Antibody substitutions at the surface of YmgB/AriR

The target is the biofilm development protein YmgB/AriR from Cyanophyceae, or possibly one domain of it. Its site is a mostly helical surface with a short adjoining loop, and the binder is an antibody Fv. All structures and effects on binding described here are inferred by computation, and none has been measured.

The target sequence is: MRTSPNQSNLTISQIVERIVSSGKLARREHLMLTSAILSDDKISEEERYQINRVFDYLQTGRLKFVD

The starting antibody is: VH: QVQLVQSGAEVKKPGASVKVSCKASGYTFTDAYINWVRQAPRQGLEWMGMIAADDGWTRYAQKFKDRVTMTRDTSTSTVYMELSSLRSEDTAVYYCARRPGEYFYNPLDYWGQGTLVTVSS VL: DIVMTQTPLSLSVTPGQPASISCRSSESLLNDNGLTSLYWYLHKPGQPPQLLIYLVSNRASGVPDRFSGSGSGTDFTLKISRVEAEDVGVYYCMQHTQGPITFGGGTKVEIK

The two are predicted to dock like this:
């Protein structure tokens, strides 16, 4: 298993966990996650689950857009 | 065979409280939300609020926020809705309904059979 | 809260004829990811409400193809191509875009 070469290479799980724990979502992050799940990208089942957590929280009002 | 089974009909006096239960089966209870929707006689459907089964997070409709409490018990896969300070206007059929967590922007897909609560002197 | 307005309040339909129900929202139901959180339910006498259509136009499992949904933005329509006796009940639109769920006032469909 490879480690990331620098700090800017965040995984989907890391990005989602920051969003969920803060309760805050940037519109750029929303577009990125939407693009990942709606396009035919090959994301893992765990990544799909994590993206769905963000959409779930957004629909129920557990998250707010910051911009 | 998702199933939501609610507790039986209740008759209450004004000022009392009622607690309606909704027992879930046929799916992983903690993966979804349970919503409560009521219908008063000759009225439409009215959303009261929801509860996340996994951590108990709740959101209530503004109309009910001061009188409604929703709780859940994961060991019995059961959600409870308690409405206090009952008035005659609270006479209604109360439904629980599942909002699944498997796909984003999901509907209320399975509904309980309803519980009639009658508030009268 | 998003206000959902349905028309007509009731329909009396000859069996085999089409029916059309309109739902209008007080604000757009189009979310930032291109999905529109609009749903249709049928509440038959003596039964709990049942899901008919999700996300504007997708039929729920077991729903006959005579039911179709369409629309965008703030204006939505449910059509029944040929009304049957089993279609009697009150039809509701519902939105869950972000925040509180709200329902339309309902449209009662009867056979004449």
């Amino acid at each position: 298993m490879r480690t990331s070469p620098n700090q800017s290479n965040l995984t989907i799980s890391q990005i989602v966990e920051r969003i969920v724990s803060s309760g805050k979502l940037a519109r750029r992050e929303h577009l990125m996650l939407t693009s990942a799940i709606l396009s035919d990208d090959k994301i893992s089942e765990e990544e799909r689950y994590q993206i769905n957590r963000v959409f779930d929280y957004l629909q129920t009002g557990r998250l707010k857009f910051v911009d | 065979q998702v199933q939501l089974v609610q507790s039986g009909a209740e008759v209450k006096k004004p000022g009392a409280s009622v607690k309606v239960s909704c027992k879930a089966s046929g799916y992983t209870f903690t993966d979804a939300y349970i919503n409560w929707v009521r219908q008063a006689p000759r009225q439409g459907l009215e959303w009261m609020g929801m509860i996340a089964a996994d951590d108990g997070w709740t959101r209530y409709a503004q109309k009910f926020k001061d009188r409604v409490t929703m709780t859940r018990d994961t060991s019995t896969s059961t959600v409870y809705m308690e409405l206090s300070s009952l008035r005659s206007e609270d006479t209604a059929v109360y439904y629980c309904a599942r909002r699944p967590g498997e796909y984003f922007y999901n509907p209320l897909d399975y509904w309980g059979q309803g519980t009639l609560v009658t508030v009268s002197s | 809260d998003i206000v959902m307005t349905q028309t007509p309040l009731s329909l009396s339909v000859t069996p085999g004829q089409p029916a059309s129900i309109s739902c209008r929202s007080s604000e757009s139901l189009l979310n930032d990811n291109g999905l529109t959180s609009l749903y249709w339910y049928l509440h038959k006498p003596g039964q709990p409400p049942q899901l008919l259509i999700y996300l504007v136009s997708n039929r729920a499992s077991g729903v006959p193809d005579r039911f179709s949904g369409s629309g965008s933005g703030t204006d939505f329509t449910l059509k029944i191509s040929r009304v049957e006796a089993e279609d009697v009940g009150v039809y509701y639109c519902m939105q869950h875009t972000q925040g509180p769920i709200t329902f339309g006032g309902g449209t009662k469909v009867e056979i004449k």

Numbering runs sequentially along each chain, without an antibody numbering scheme. Antibody residues are marked heavy or light, and all others belong to the target.

In the starting model, heavy F104 rests against the target's hydrophobic I37, L38 and F55. Heavy R99 forms a salt bridge with D56, heavy D55 with R62, and light D32 with R27. Heavy Y33, M50 and W57 surround T60, while both CDR3 loops hydrogen bond to Q59. Each mutant is built from and compared with the current lead, initially this starting antibody.

What happens when heavy G101S is paired with light T97L? Computed binding goes up, and this mutant becomes the current lead. In CDR-H3, the serine grazes target D56 where glycine had no steady contact. In CDR-L3, the leucine only brushes Q59, as threonine did. Elsewhere, light D32 gains packing against F65 and light N33 against F55, so the benefit may be indirect, and neither substitution can claim it alone.

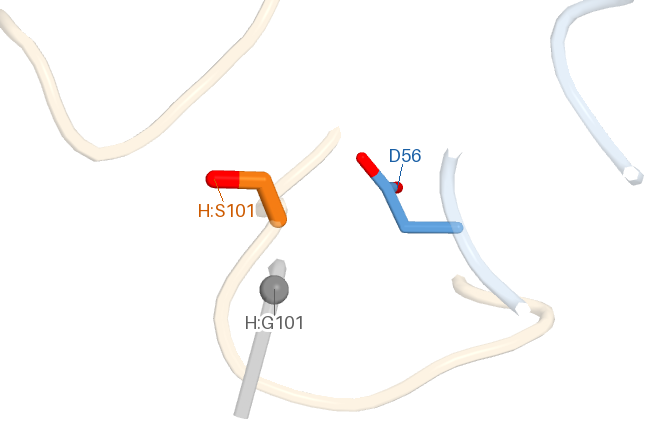
Heavy G101S is shown near target D56, with the old side chain gray, the new one orange and the target blue. Dashes in these pictures mark polar contacts in a single prediction; the text follows the consensus of the predictions, so the two can differ.

How does the antibody fare with heavy D54I and light Q98V? Predicted binding is about the same, so the current lead stays. Heavy position 54, in CDR-H2, gives up a faint contact with target R62. Light position 98, in CDR-L3, trades a hydrogen bond to the L58 backbone for glancing contacts with Q59 and G61. Neither original contact appears to contribute much.

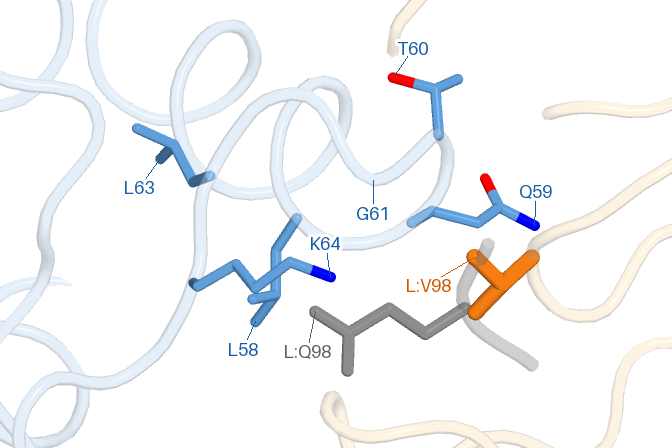
Light Q98V is shown among target L58, Q59, T60, G61, L63 and K64.

What about exchanging one aromatic for another twice, with heavy W57F and heavy F104Y? The mutant underperforms in silico. In CDR-H2, tryptophan covers both target T60 and R62, whereas the smaller phenylalanine covers only R62. In CDR-H3, heavy F104 lies against N52 and F55 in the current lead; tyrosine lies against F55, D56 and Q59 and bonds to Q59 through its backbone. Heavy D54 gains a salt bridge to R62, but light D32 loses R27 and F65. This pair alone cannot tell us which substitution is responsible.

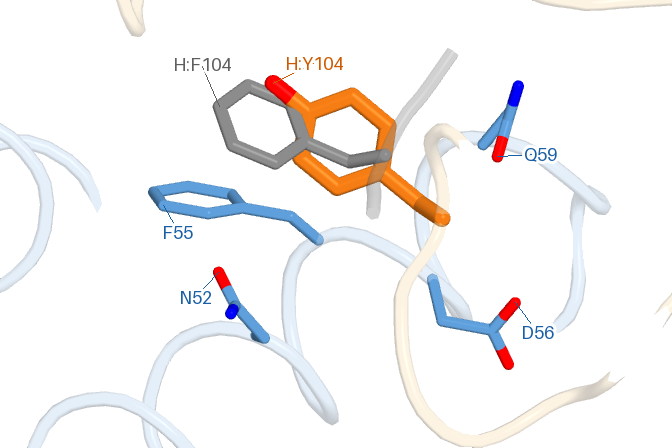
Heavy F104Y is shown beside target N52, F55, D56 and Q59.

And if heavy W57F comes with light H96F? Computed binding goes down. Heavy F57 again leaves target T60. In CDR-L3, light F96 keeps its packing and its own backbone's bond to Q59, but lacks histidine's hydrogen bond to the Q59 backbone. Heavy R99 and Y105 also lose bonds to Q59, and light D32 loses R27. Two setbacks sharing heavy W57F cast suspicion on the smaller ring, without isolating it.

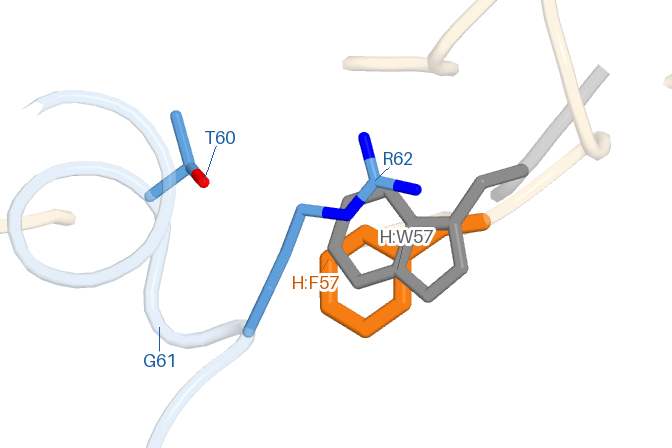
Heavy W57F is shown with target T60, G61 and R62.

What follows from replacing two charged residues, through heavy R99Q and light D32Y? The pair is predicted to destabilize the complex. The CDR-H3 arginine pairs with target D56 and hydrogen bonds to Q59, while neutral glutamine merely skims Q59 and T60. In CDR-L1, light position 32 exchanges its R27 salt bridge and F65 contact for packing on H30 and F55. New backbone bonds from heavy S101 and Y103 to N52 apparently fail to repay the losses.

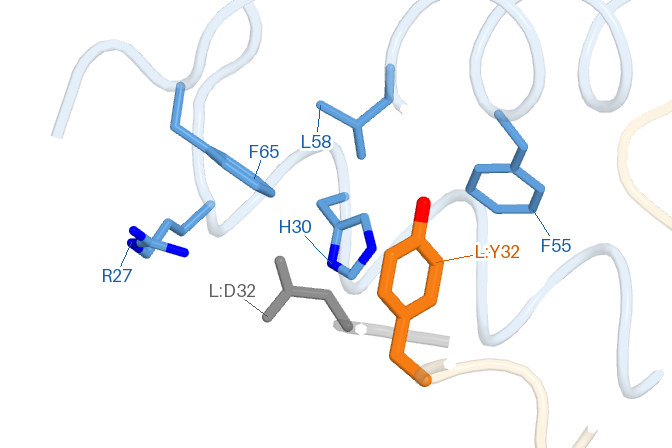
Light D32Y is shown among target R27, H30, F55, L58 and F65.

Where do heavy R99K and heavy F104L leave us? Computed binding holds roughly level, and neither is kept. Lysine preserves both the salt bridge to target D56 and the hydrogen bond to Q59, suggesting that a positive charge matters more here than arginine's particular shape. Leucine loses N52 but still offers F55 a hydrophobic surface. The bridge from light D32 to R27 disappears too, so it looks dispensable.

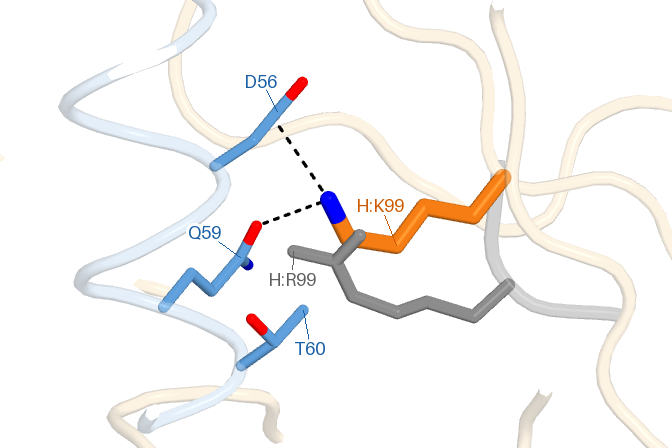
Heavy R99K is shown beside target D56, Q59 and T60.

What would you expect from heavy A52V with heavy R99L? This mutant underperforms badly in silico. It yields no reliable bound arrangement, so we can reason only from the old contacts. Leucine cannot replace arginine's polar bonds to target D56 and Q59, and valine adds bulk in CDR-H2 where alanine just reaches R62. Either could contribute, though the lost charge fits the glutamine and lysine results.

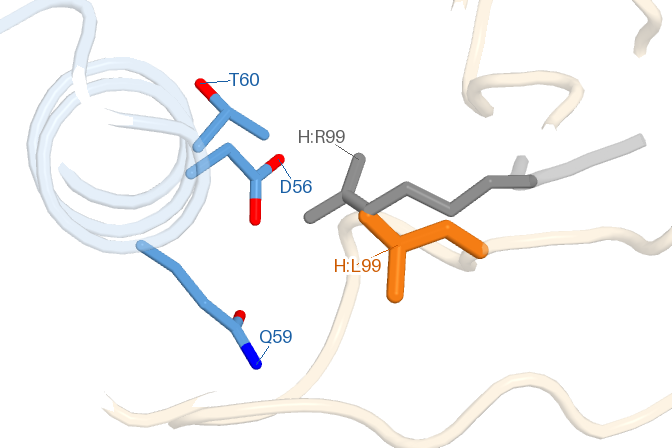
Heavy R99L is shown with target D56, Q59 and T60.

How does heavy Y33G behave alongside light H96F? Predicted binding hardly moves, and the current lead stands. Glycine removes the CDR-H1 tyrosine's hydrogen bond to target D56 and its packing on T60, while light F96 again loses one bond to Q59. New contacts from heavy F104 to I37 and heavy N106 to Q59 may compensate, but the contacts do not fully explain why losing a whole ring costs so little.

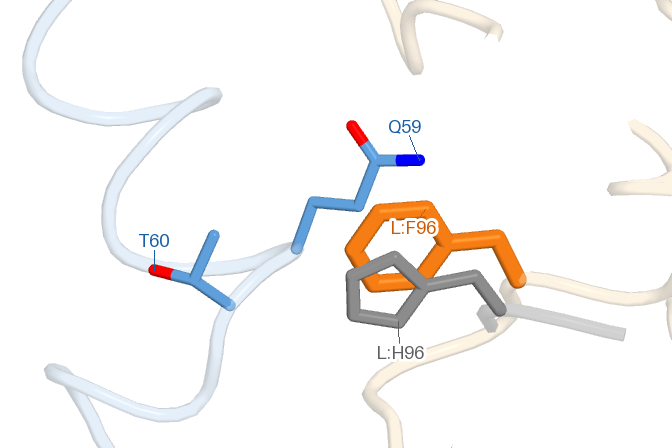
Light H96F is shown next to target Q59 and T60.

What if CDR-H2 takes both heavy D55L and heavy R59N? Computed binding falls sharply, and the antibody cannot be placed on the target with confidence. Leucine has no charge to sustain the aspartate's salt bridge with target R62, and asparagine may be too short to reach the T60 backbone as arginine does. Their separate costs are unknown.

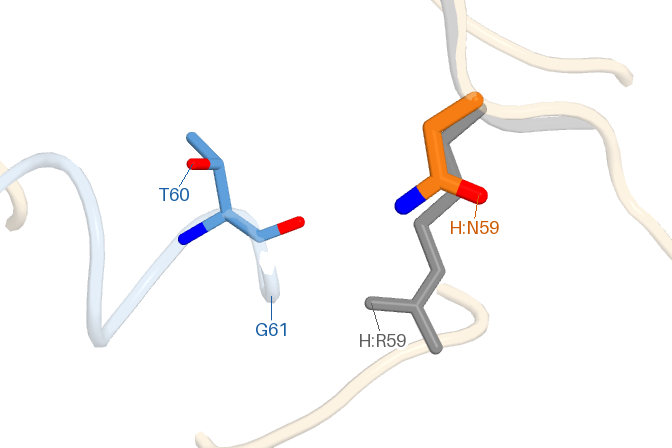
Heavy R59N is laid onto the earlier design's pose, beside target T60 and G61.

What do two new aromatics, heavy D55W and light D32Y, do? They are predicted to destabilize the complex severely, leaving no trustworthy pose. Both replace aspartates that pair with target arginines, R62 and R27 respectively. Since the R27 bridge has been lost before at little apparent cost, heavy D55 is the likelier sensitive position, although the added bulk at either place could matter.

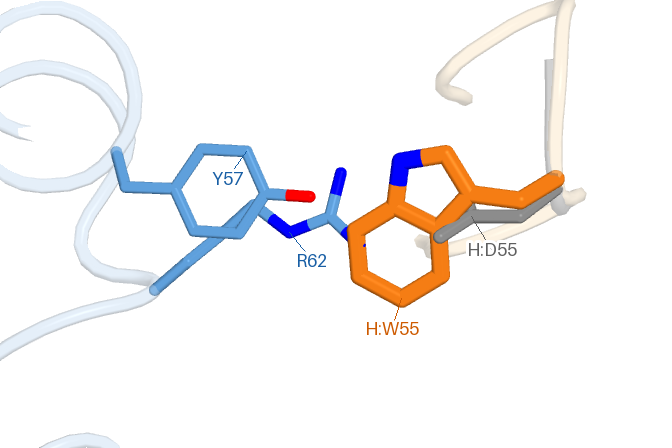
Heavy D55W is laid onto the earlier design's pose, beside target Y57 and R62.

How does heavy F104Y fare when its partner is light S37M? The mutant outperforms the current lead in silico and takes its place. Tyrosine keeps target F55 and trades N52 for D56, plausibly suiting a boundary between hydrophobic and polar surface. The CDR-L1 methionine lightly touches Q59, where serine had no steady contact. Heavy R99 and Y105 lose their bonds to Q59, so the contacts explain the gain only partly. The result does suggest that tyrosine was not the main problem in its earlier pairing with heavy W57F.

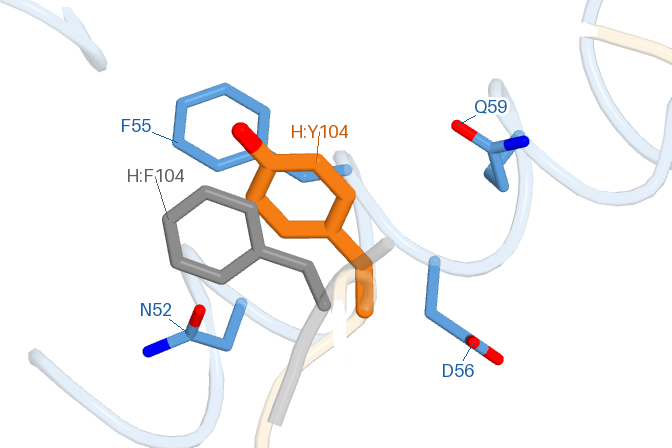
Heavy F104Y is shown against target N52, F55, D56 and Q59.

What comes of combining heavy W57F with heavy Y104W? Computed binding drops steeply. Heavy F57 once more holds target R62 but loses T60. Heavy W104 retains F55 and D56 and adds N52, while light N33 loses the hydrogen bond it makes to H30 in the current lead. These modest contact changes do not readily account for so large a drop.

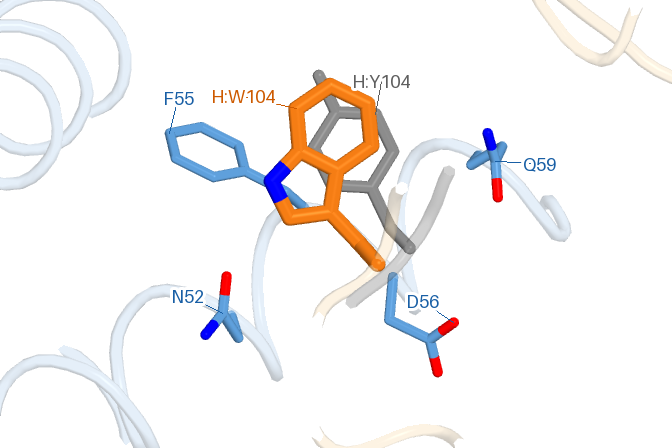
Heavy Y104W is shown with target N52, F55, D56 and Q59.

How about the CDR-L1 neighbors light D32E and light N33L? The mutant roughly ties in silico and is not carried forward. Light E32 leaves target R27 and F65 to hydrogen bond with H30. Light L33 gives up asparagine's bond to H30 but extends its packing from F55 to T34 and I37. The neighbors appear to redistribute their work with no net gain.

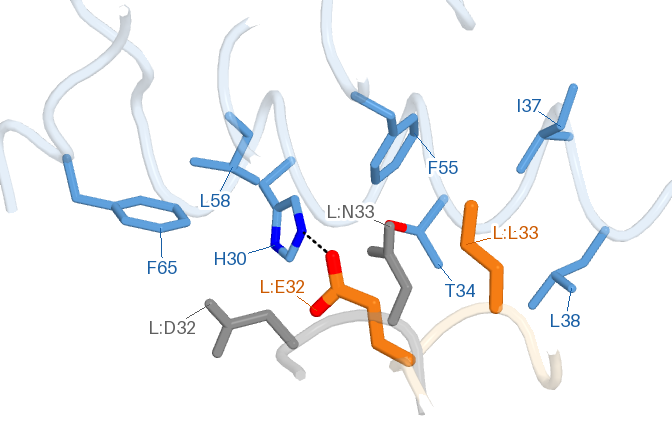
Light N33L and D32E are shown among target H30, T34, I37, L38, F55, L58 and F65.

What is the effect of heavy W57Y together with heavy Y104I? The mutant underperforms by a wide margin in silico. Heavy Y57 keeps target R62 and adds a hydrogen bond to the G61 backbone, yet, like phenylalanine, it misses T60. Heavy I104 still contacts F55 and D56 and gains a backbone bond to Q59, while light N33 loses H30. The new hydrogen bonds may be poor compensation for tryptophan's broad face, or for the ring removed from CDR-H3.

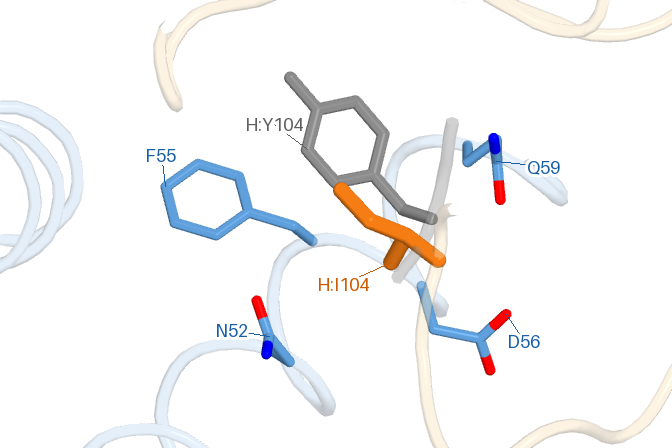
Heavy Y104I is shown beside target N52, F55, D56 and Q59.

Which way do heavy Y33K and light M37P move things? They are predicted to destabilize the complex greatly. Lysine replaces tyrosine's hydrogen bond to target D56 with a salt bridge but abandons T60, and proline loses methionine's faint touch on Q59. The whole pose shifts, with heavy Y104 leaving D56 and light N33 leaving F55. Because glycine was tolerated at heavy position 33, the missing ring is an unlikely sole cause; the added charge or proline's backbone constraint may be involved.

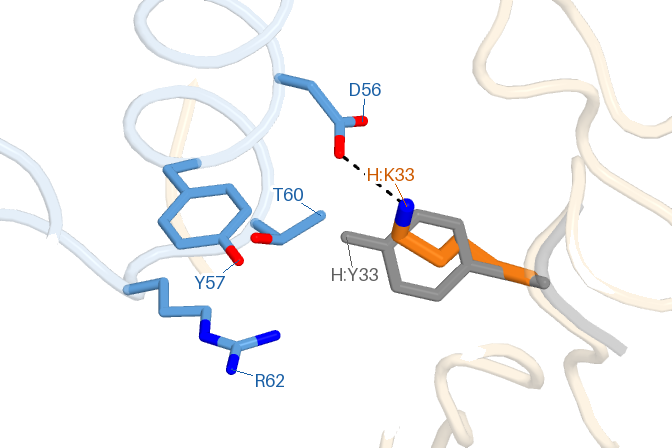
Heavy Y33K is shown among target D56, Y57, T60 and R62.

What happens with heavy W57E and light L97N? Computed binding goes far down, and no dependable pose emerges. Glutamate might seem a natural partner for target R62, but it cannot reproduce tryptophan's flat surface across T60 and R62. Light L97 bonds to Q59 through its backbone in the current lead, which asparagine could also do in principle, though it might alter the loop's shape.

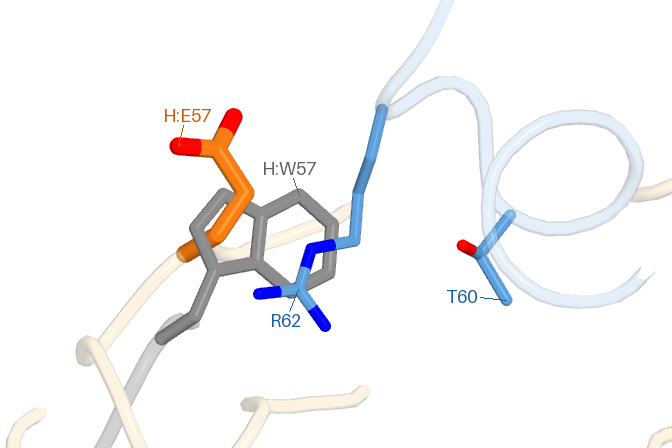
Heavy W57E is shown next to target T60 and R62.

What if heavy S101G restores the glycine while light N33L is added? Predicted binding is essentially unchanged, and the current lead remains. Heavy position 101 swaps a marginal contact with target D56 for one with N52. Light L33 loses the H30 hydrogen bond but spreads over T34, I37, L38 and F55. For a second time, a mutant with wider hydrophobic contact here shows no net advantage.

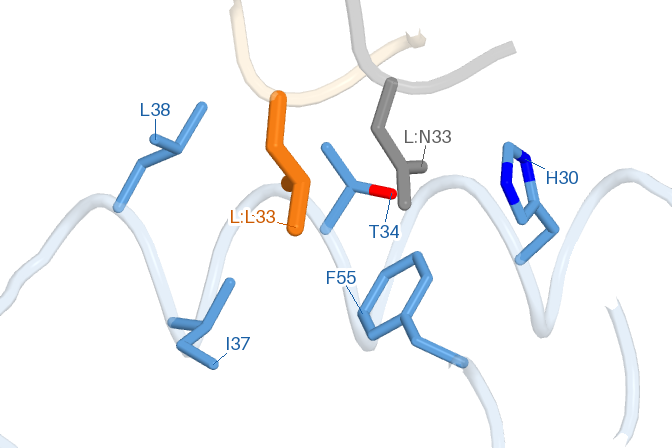
Light N33L is shown with target H30, T34, I37, L38 and F55.

And what of introducing two charges, with heavy A52D and light N33R? The pair is predicted to stabilize the complex, and the mutant becomes the current lead. Where alanine only grazed target R62, heavy D52 forms a salt bridge, joining heavy D55. Light R33 keeps the H30 hydrogen bond and F55 packing and adds I37, probably because arginine combines a polar tip with a long hydrocarbon stem. Heavy Y104 and light G99 gain backbone bonds to Q59, while heavy Y33 leaves T60. Either substitution, or both, may supply the gain.

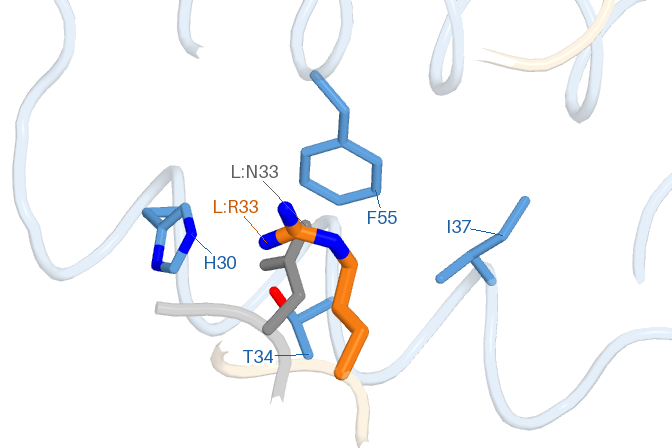
Light N33R is shown beside target H30, T34, I37 and F55.

This mutant is the best of the series, carrying heavy A52D, G101S and F104Y with light N33R, S37M and T97L. It far outperforms the starting antibody in silico, although its interface is predicted with only moderate confidence.

Its sequence is: VH: QVQLVQSGAEVKKPGASVKVSCKASGYTFTDAYINWVRQAPRQGLEWMGMIDADDGWTRYAQKFKDRVTMTRDTSTSTVYMELSSLRSEDTAVYYCARRPSEYYYNPLDYWGQGTLVTVSS VL: DIVMTQTPLSLSVTPGQPASISCRSSESLLNDRGLTMLYWYLHKPGQPPQLLIYLVSNRASGVPDRFSGSGSGTDFTLKISRVEAEDVGVYYCMQHLQGPITFGGGTKVEIK

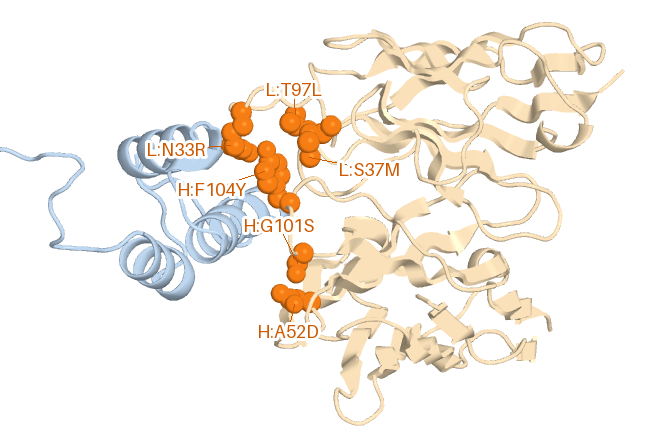
The whole final complex is shown with the target pale blue, the antibody pale orange and the side chains that differ from the start as orange spheres.

So what does this target want from a binder? The predictions favor complementary charges: aspartates at heavy 52 and 55 around target R62, and arginine or lysine at heavy 99 opposite D56. They favor tryptophan at heavy 57 spanning T60 and R62, with heavy M50 and R59 also holding T60. Along the helical surface, the best model places tyrosine at heavy 104 against F55 and D56, and a long, polar-tipped residue at light 33 across H30, I37 and F55. Target Q59 is held largely by backbone groups of both CDR3 loops, so their shape probably matters.

The predictions argue against removing the charge at heavy 55 or 99, or shrinking heavy W57, since every mutant that does so underperforms in silico. They also counsel caution with heavy R59N, heavy Y33K and proline at light 37, while heavy 54 and light 98 look more forgiving. Because the substitutions all come in pairs, each of these preferences remains an inference from the pattern across mutants.